The target is GDSL esterase/lipase At5g55050-like from fabids, possibly a single domain of it: METQIQQFGMVMGNITEILGPAQTASMLSKSLFLINVGANDIFDYEDTYSNLSKQEFMSTLQFTFHDQLKNLYGLGARRFAIAGVAPIGCCPSQRSSDSGLCKEELNDFAKMLYTKTKDLLQGLSSELKEFKYSLGDAYEMTMNIIEDPRAFGFKEVKTACCGKGSFNGKAPCMDIQSPNLCYNRREYLFWDFFHPTAYASELAAVTLYSAGTRFVTPMNFSQLAVVDL

The starting design is an 84-residue minibinder: MSKAAALLAQSLIPPLIKDLIARVPSSGSPISFTIVFIVDDDDDDDDDDEEEEEVIAEIRELIARVNRENPNLNLRLYHIRISS

Predicted complex (target, then binder):
């Protein structure tokens, strides 16, 4: 999780030798840092992190992310647009083939990580001068769609548009020679076994970029992009 | 999951561009704006990495077109994958 940020820091160090520290910091302070991480860590809990308790796992993710954001801030980053983890237990690949219910262990991790991310961002914002952020509640945004799909133009929120097997969620669409393909992907929340459709992504972007404070706090991404420092 | 994040970024960039164009002055210095896109790396799924890179390429082409059409705006994209 930390190696790529260290490599980014080395690239920025080389740029600093060329431009000088003031110009490099000015460039990064004008940048929008668009961050969407944590879903793969949650998927990997059982295979990679199960020596940790669930609370220890979440605290490890929180500490790592806090340290990474603080490192980016040290490089000059000031504007952090963060999308939380969606209810990944509701992906077509994760739903119970018997009941169709979401895999609640994954959803519980997603909710816990959102709370810990909100706490770390509040802490960093209070500690660090001109630390600005927007935190999007991708979990509740997506659950709002799942609980009332027709309000958003969706007819299907469990089954993928493209795939095979239960919920069309048993393999990646591109790996299937003759996949089951839905007729209208704009009516489907999921494209394949765990990816959203392009239309679902458009709805999420509208909410994160321009909505009020229901699903994004303390400001939306449009406000963050232009906030004075 | 890297493709999902790239699809979200692809959908966020057009309204951001529209707002940046509206702020470009008719005279004076061009506006530079950089997006640093940070996502999970799917080390064990090369197919997901390929699909993500296709979406990123589409984003880069959009940015290139916007920069050509708006000489007073200079957009840049850095893409960073974080491995666990």
């Amino acid at each position: 999780m930390e190696t790529q940020i260290q490599q980014f820091g080395m690239v920025m160090g080389n740029i600093t030798e060329i431009l000088g520290p003031a110009q490099t910091a000015s460039m990064l302070s004008k940048s929008l840092f668009l961050i969407n991480v944590g879903a793969n860590d949650i998927f990997d809990y059982e295979d990679t992190y199960s020596n940790l308790s669930k609370q220890e796992f979440m605290s490890t993710l929180q500490f790592t992310f806090h340290d990474q954001l603080k490192n980016l801030y040290g490089l000059g980053a000031r504007r952090f647009a963060i999308a939380g983890v969606a209810p990944i237990g509701c992906c077509p690949s994760q739903r119970s083939s018997d009941s169709g219910l979401c895999k609640e262990e994954l959803n519980d991790f997603a909710k816990m990580l959102y709370t810990k991310t909100k706490d770390l961002l509040q802490g960093l914002s209070s500690e660090l001068k001109e630390f600005k952020y927007s935190l999007g509640d991708a979990y509740e945004m997506t659950m709002n769609i799942i609980e009332d799909p027709r309000a958003f133009g969706f007819k299907e929120v469990k089954t993928a548009c493209c795939g095979k097997g239960s919920f069309n969620g048993k393999a990646p669409c591109m790996d299937i020679q003759s996949p089951n393909l839905c007729y209208n992907r704009r009516e489907y929340l999921f494209w394949d076994f765990f990816h959203p459709t392009a239309y679902a992504s458009e709805l999420a972007a509208v909410t994160l970029y321009s909505a009020g404070t229901r699903f994004v706090t303390p400001m939306n991404f449009s406000q963050l992009a232009v906030v004075d420092l | 999951m890297s493709k999902a994040a790239a699809l979200l970024a692809q959908s966020l960039i057009p309204p951001l561009i529209k707002d940046l164009i509206a702020r470009v002055p008719s005279s004076g210095s061009p506006i530079s704006f950089t997006i640093v896109f940070i996502v999970d790396d799917d080390d064990d799924d090369d197919d997901d990495d390929e699909e993500e890179e296709e979406v990123i390429a589409e984003i880069r082409e959009l940015i290139a077109r916007v920069n050509r059409e708006n000489p007073n705006l200079n957009l840049r994209l850095y893409h960073i994958r974080i491995s666990s």

The binder's first helix lies across target Ala205, Leu208 and Tyr209, while its first strand pairs with the target strand running from Leu32 to Asn36. Its second helix meets target Met174 and His195, and its second strand reaches target Phe8. Every structure and binding outcome here is a prediction, with no affinity measurements behind it.

Each candidate is compared with the working design, the best so far. Residues are the binder's unless marked as the target's.

## Candidate 1: Ser11Val + Thr34Ile

Ser11, in the first helix, rests against target Glu202. Thr34, in the first strand, touches target Ser31 and pairs backbones with Leu32. The predicted interface after these mutations is far less stable, and both are dropped.

Val11 adds target Ala205, and Ile34 reaches target Met12 and Met27, so contacts do not explain the loss. Each mutation removes a hydroxyl, which may matter beside polar neighbours.

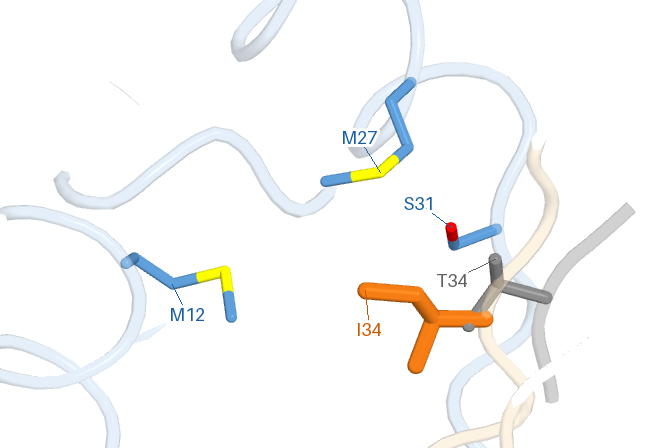
Thr34Ile with target Met12, Met27 and Ser31, showing the old side chain in gray, the new one in orange and target residues in blue. The close-ups each come from a single predicted structure, whose polar contacts are dashed; only those that persist from model to model count as bonds in the text.

## Candidate 2: Leu7Gln + Arg23Glu

In the first helix, Leu7 grazes target Pro196 and Ser201, and Arg23 leans on target Val226. The predicted binding outlook is neutral, so neither is kept.

Gln7 hydrogen-bonds to the backbone of target Pro196, while Glu23 loses steady contact. A gain may offset a loss, or both positions may matter little.

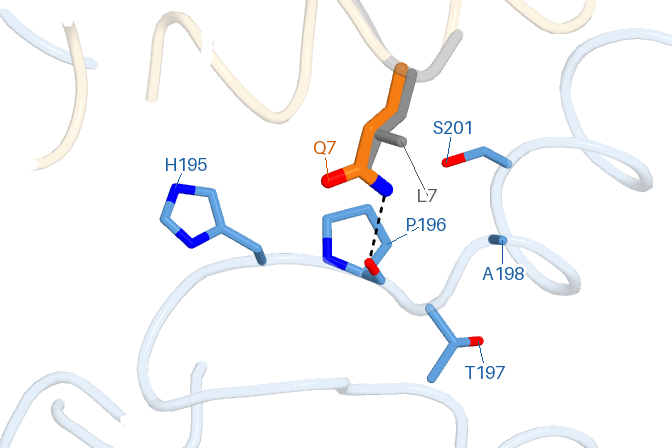
Leu7Gln beside target His195, Pro196, Thr197, Ala198 and Ser201.

## Candidate 3: Ile80Gln + Ile82Val

In the second strand, Ile80 packs against target Phe8, and Ile82 brushes target Gln4 and Gln68. The pair is expected to weaken the complex and is set aside.

Gln80 still meets target Phe8, and Val82 touches target Gln4 and Gln7. A polar amide may be a poorer partner for the aromatic ring than isoleucine.

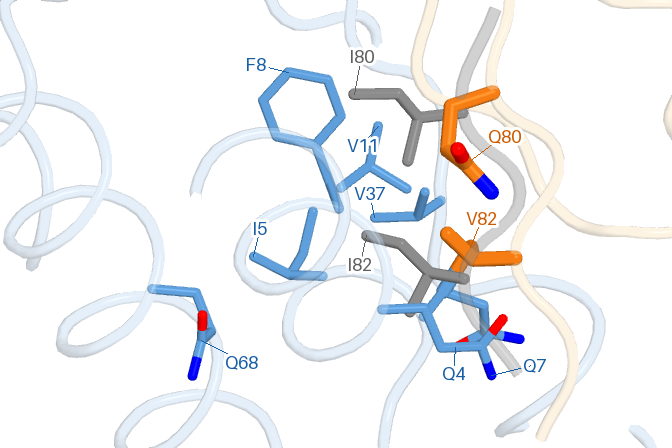
Ile80Gln and Ile82Val near target Gln4, Gln7, Phe8 and Gln68.

## Candidate 4: Leu12Tyr + Val39Ile + Asp47Thr

Leu12, in the first helix, nestles among target Leu34, Ala205, Tyr209 and Phe221. Val39, in the first strand, skims target Asn36 and Val37. Asp47, in the second helix, touches target Met174 near Asp175. The modelled interface is much less stable, and the working design stands.

Tyr12 loses target Phe221, Ile39 stays peripheral, and Thr47 keeps target Met174. The likeliest cause is a large, polar-tipped ring in a hydrophobic pocket that fits leucine.

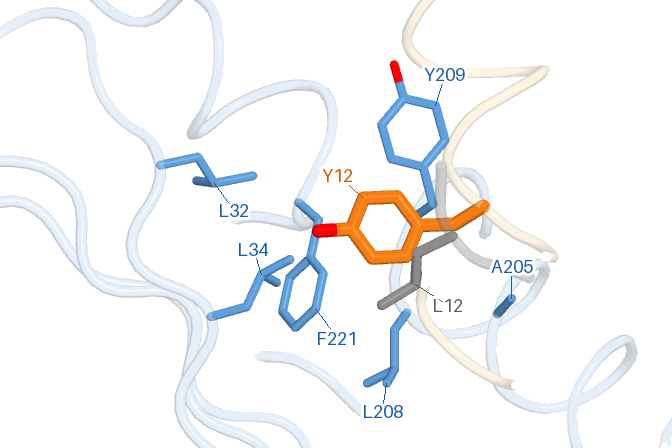
Leu12Tyr among target Leu34, Ala205, Tyr209 and Phe221.

## Candidate 5: Phe33Tyr + Asp47Tyr

Phe33, in the first strand, lies against target Leu32. Asp47 touches target Met174, close to the like charge of Asp175. The predicted binding outlook is positive, and this becomes the working design.

Tyr33 keeps target Leu32, adds Leu229 and hydrogen-bonds to the backbone of Ala225. Tyr47 packs against target Pro172 and Met174 without the charge repulsion. Either could account for the gain.

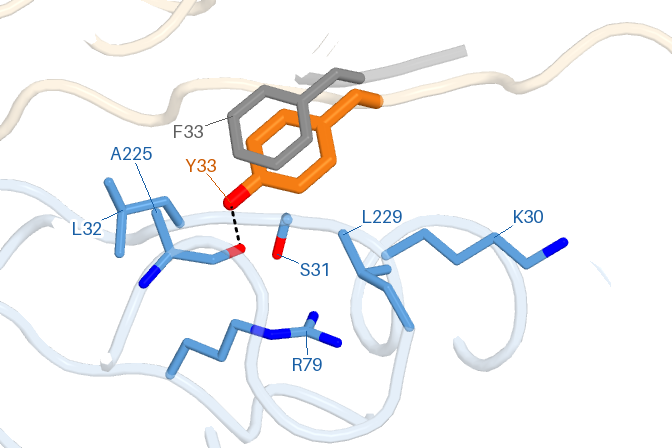
Phe33Tyr with target Leu32, Ala225 and Leu229.

## Candidate 6: Asp40Gln + Ser84Asn

Asp40, in the first strand, hydrogen-bonds to the target backbone from Gly38 to Asn40, close to Asp41. Ser84, the last residue, bonds to target Asp44. These mutations are expected to leave binding about the same and are not adopted.

Gln40 replaces repulsion from target Asp41 with a hydrogen bond but makes fewer backbone bonds, perhaps an even trade. Asn84 keeps its partner.

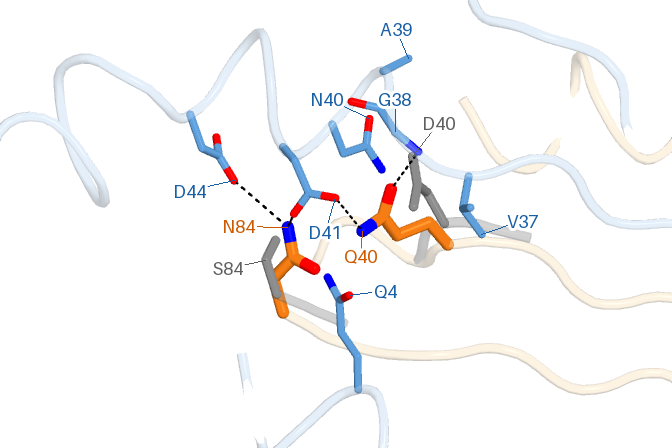
Asp40Gln and Ser84Asn with target Gly38, Ala39, Asn40, Asp41 and Asp44.

## Candidate 7: Leu7Met + Asp48Glu + Glu51Leu

Leu7 only grazes target Pro196 and Ser201. In the second helix, Asp48 hydrogen-bonds to target His195, and Glu51 brushes target Met174. The computed interface is more stable, and all three join the working design.

Met7 settles onto target Pro196. Glu48 keeps the bond to target His195 and, one carbon longer, also reaches Phe194. Leu51 remains peripheral. Extra reach at 7 and 48 may help, though no mutation is tested alone.

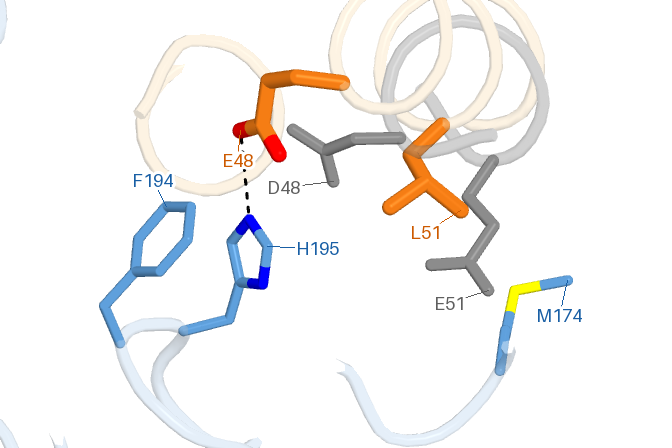
Asp48Glu and Glu51Leu beside target Met174, Phe194 and His195.

## Candidate 8: Pro15Leu + Ile82Val

Pro15, in the first helix, rests on target Tyr209, and Ile82 now packs against target Ile5 and Val37. The computed binding outlook is neutral, and neither is carried forward.

Leu15 adds target Ala205 and Val206, while the shorter Val82 loosens its hold. Valine's tolerance here points toward Ile80Gln as the trouble in candidate 3.

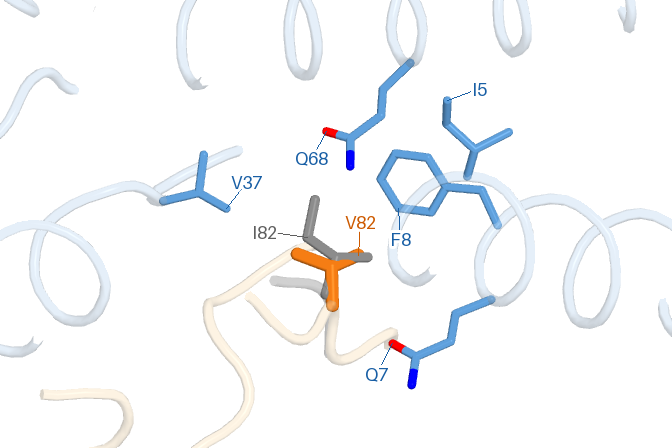
Ile82Val near target Ile5, Gln7 and Val37.

## Candidate 9: Glu50Arg + Leu75Val

Neither Glu50, in the second helix, nor Leu75, in the second strand, steadily touches the target. The complex is expected to be about as strong as before, so the working design stays.

The replacements make no steady contact either, which probably explains why even a charge reversal goes unnoticed.

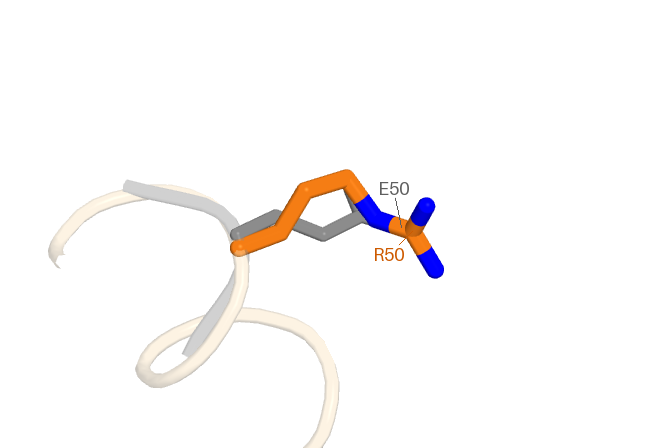
Glu50Arg, with no target residue close enough to draw.

## Candidate 10: Pro15Leu + Glu50Arg + Ile80Met

Pro15 touches target Tyr209, Glu50 has no steady partner, and Ile80 packs against target Gln4 and Phe8. The predicted interface is about as stable as before, and nothing is kept.

Leu15 again spreads onto target Ala205 and Val206, and Arg50 stays clear. Met80 keeps both neighbours and adds target Ile5, suggesting that hydrophobic character matters more here than shape.

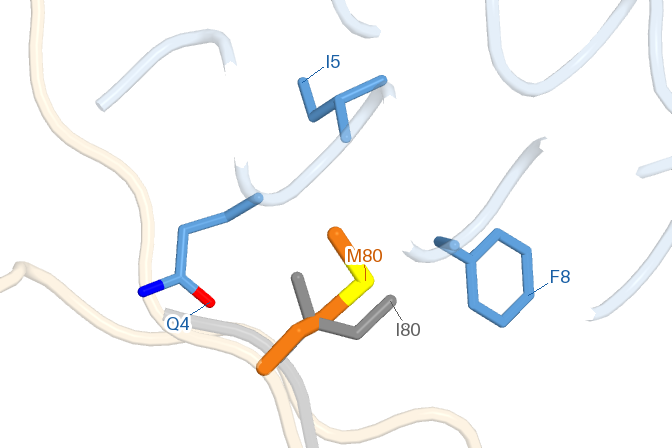
Ile80Met with target Gln4, Ile5 and Phe8.

## Candidate 11: Tyr33Leu + Asp40Glu + Glu48Met

Tyr33 bonds to the backbone of target Ala225, Asp40 to the target's Gly38–Asn40 backbone, and Glu48 to target His195. The predicted binding outlook is strongly negative, and the set is discarded.

The binder shifts position. Glu40 retains the backbone bonds, but Leu33 hardly reaches the target and Met48 loses steady contact. Removing two separate anchors probably explains the drop.

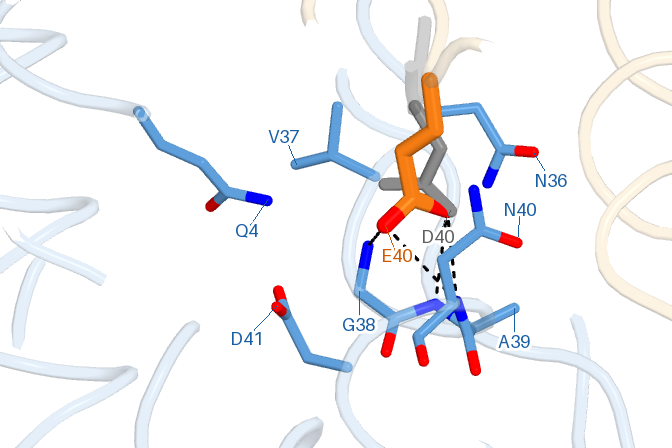
Asp40Glu beside target Gly38, Ala39, Asn40 and Asp41.

## Candidate 12: Arg81Ser + Ile82Tyr

In the second strand, Arg81's backbone bonds to target Gln4, and Ile82 touches target Ile5 and Val37. Little change is expected in the complex, and neither mutation is retained.

Ser81 loses the bond, while Tyr82 trades target Ile5 for Phe65 and Gln68. This edge seems to accommodate quite different sizes.

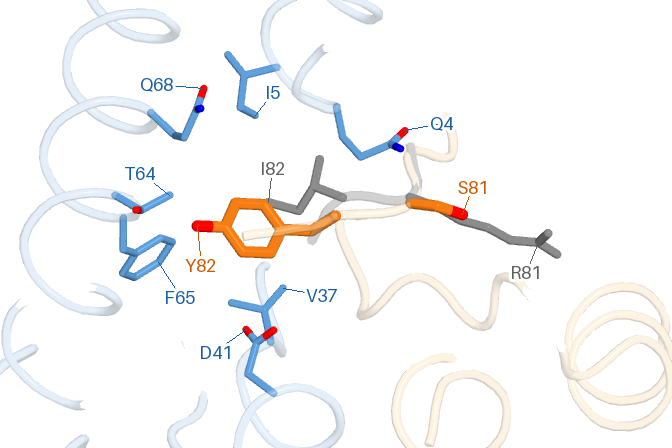
Arg81Ser and Ile82Tyr with target Gln4, Val37, Phe65 and Gln68.

## Candidate 13: Leu12Ile + Glu50Arg + Ile82Val

Leu12 fills its hydrophobic pocket, Glu50 sits clear of the target, and Ile82 meets target Ile5 and Val37. Modelled stability is about the same, leaving the working design in place.

Ile12 gives up target Tyr209 but keeps Leu34, Ala205 and Phe221. Arg50 makes no steady contact and Val82 very little. The pocket apparently accepts another aliphatic residue of leucine's size.

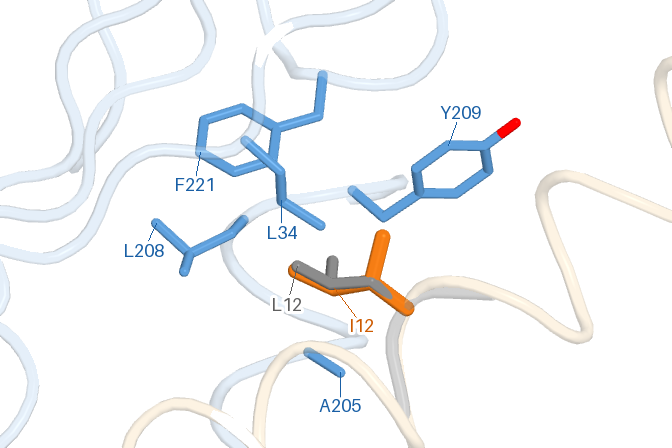
Leu12Ile among target Leu34, Ala205, Tyr209 and Phe221.

## Candidate 14: Thr34Ile + Asp42Lys + Leu51Asn

Thr34 touches target Ser31 and pairs with Leu32. Asp42, in a loop, hydrogen-bonds to target Asn40, and Leu51 skims target Met174 and His195. The computed binding outlook is sharply negative, so none is kept.

The binder moves, Ile34 loses the backbone pairing, Lys42 loses the hydrogen bond, and Asn51 stays marginal. Thr34Ile also appeared in candidate 1, making it a suspect, although it is never isolated.

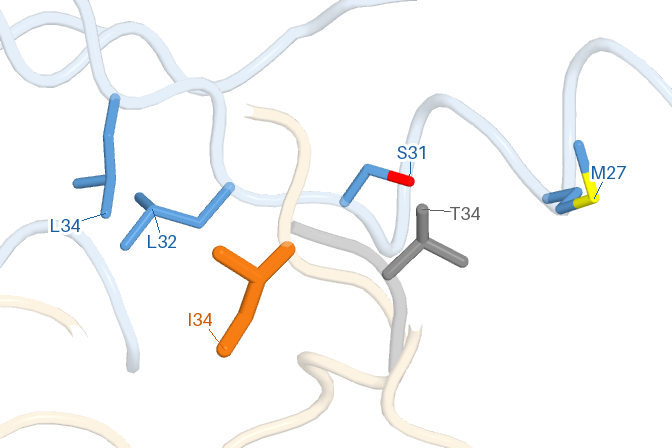
Thr34Ile near target Met27, Ser31, Leu32 and Leu34.

## Candidate 15: Lys3Phe + Ala9Ile + Tyr33Leu

In the first helix, Lys3 rests on target His195 and Ala9 brushes target Leu34. Tyr33 contacts target Leu32, Ala225 and Leu229. The trio is expected to weaken the complex and is dropped.

Phe3 keeps target His195. Ile9 packs against target Leu34, but Leu12 loses that contact, possibly through crowding. As in candidate 11, Leu33 lacks tyrosine's reach and hydrogen bond, a likely contributor.

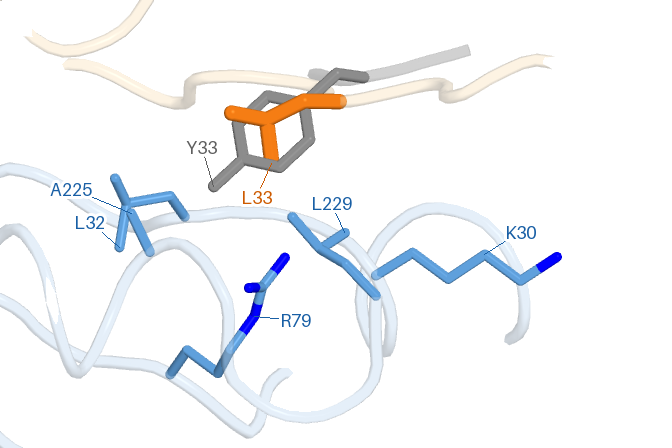
Tyr33Leu with target Lys30, Leu32, Arg79, Ala225 and Leu229.

## Candidate 16: Arg23Lys + Val39Ser + Asp42Leu

Arg23 leans on target Val226, Val39 skims target Asn36 and Val37, and Asp42 bonds to target Asn40. The predicted interface is roughly as stable as before, and the working design is unchanged.

Lys23 adds target Leu229, Ser39 stays peripheral, and Leu42 packs against target Asn40. Asp42's hydrogen bond seems dispensable, so its loss alone is unlikely to explain candidate 14.

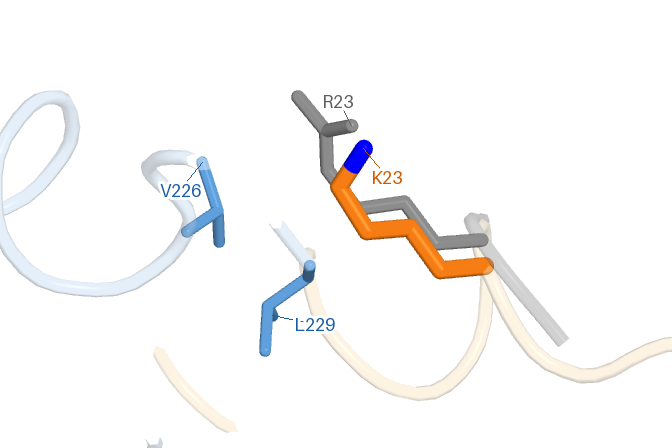
Arg23Lys beside target Val226 and Leu229.

## Candidate 17: Asp19Asn + Glu48Arg

Asp19, in the first helix, hydrogen-bonds to target Tyr209, and Glu48 to target His195. The predicted binding outlook is strongly negative, and both mutations are discarded.

Both bonds vanish, and Leu8 slips off target Ala204 and Ala205. Asparagine is a weaker acceptor than aspartate, and arginine cannot stand in for a carboxylate. Either loss could be responsible.

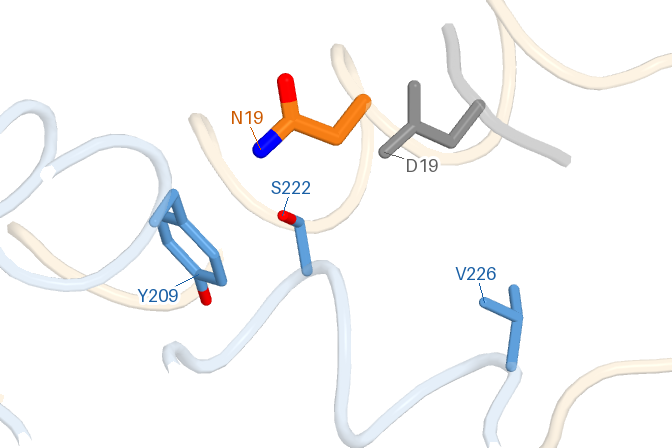
Asp19Asn with target Tyr209, Ser222 and Val226.

## Candidate 18: Met7Gln + Asp43Tyr

Met7 packs against target Pro196, while Asp43, in a loop, has no steady partner. The complex is expected to be essentially unchanged, so neither is adopted.

Gln7 hydrogen-bonds to target Ser201 and the backbones of Pro196 and Thr197, and Tyr43 stays clear. Polar bonds apparently serve about as well as packing here.

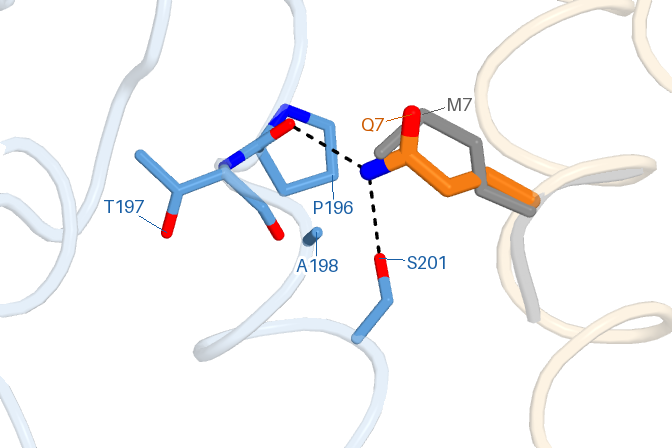
Met7Gln beside target Pro196, Thr197, Ala198 and Ser201.

## What this target wants

The best design is candidate 7, which carries Leu7Met + Phe33Tyr + Asp47Tyr + Asp48Glu + Glu51Leu. Its interface is confidently modelled, and it is predicted to bind better than the start.

Final sequence: MSKAAAMLAQSLIPPLIKDLIARVPSSGSPISYTIVFIVDDDDDDDYEDELEEEVIAEIRELIARVNRENPNLNLRLYHIRISS

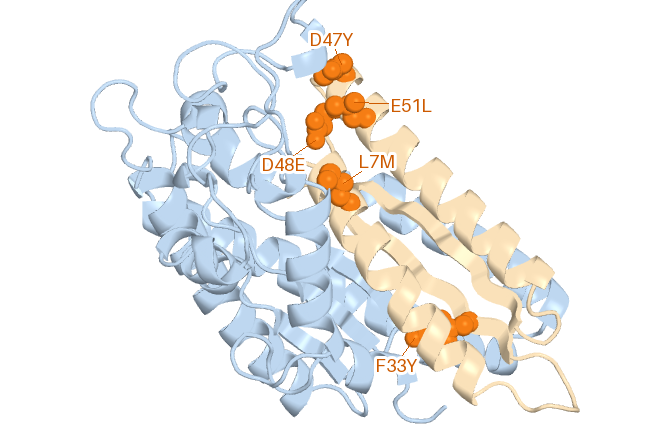
The final complex, with the target in pale blue, the binder in pale orange and side chains that differ from the start as orange spheres.

The predictions favor a hydrophobic face on the first helix, with Leu8 against target Ala205 and Leu208, and leucine or isoleucine at 12 in the pocket by target Phe221. They also favor a first strand paired with the target's through Thr34, Val36 and Ile38, and a hydrophobic residue at 80 against target Phe8.

Around that core, the preferred anchors are Tyr33 reaching the backbone of target Ala225, Asp19 bonding to target Tyr209, and Glu48 bonding to target His195. Tyr47 suits target Met174 and keeps a negative charge away from Asp175. Positions 7, 15, 23, 50 and 82 look forgiving, and extra contacts alone do not reliably improve predicted binding.

Since mutations came in groups, the cautions are inferences: avoid tyrosine at 12, asparagine at 19, leucine at 33, isoleucine at 34, glutamine at 80, and methionine or arginine in place of the acid at 48.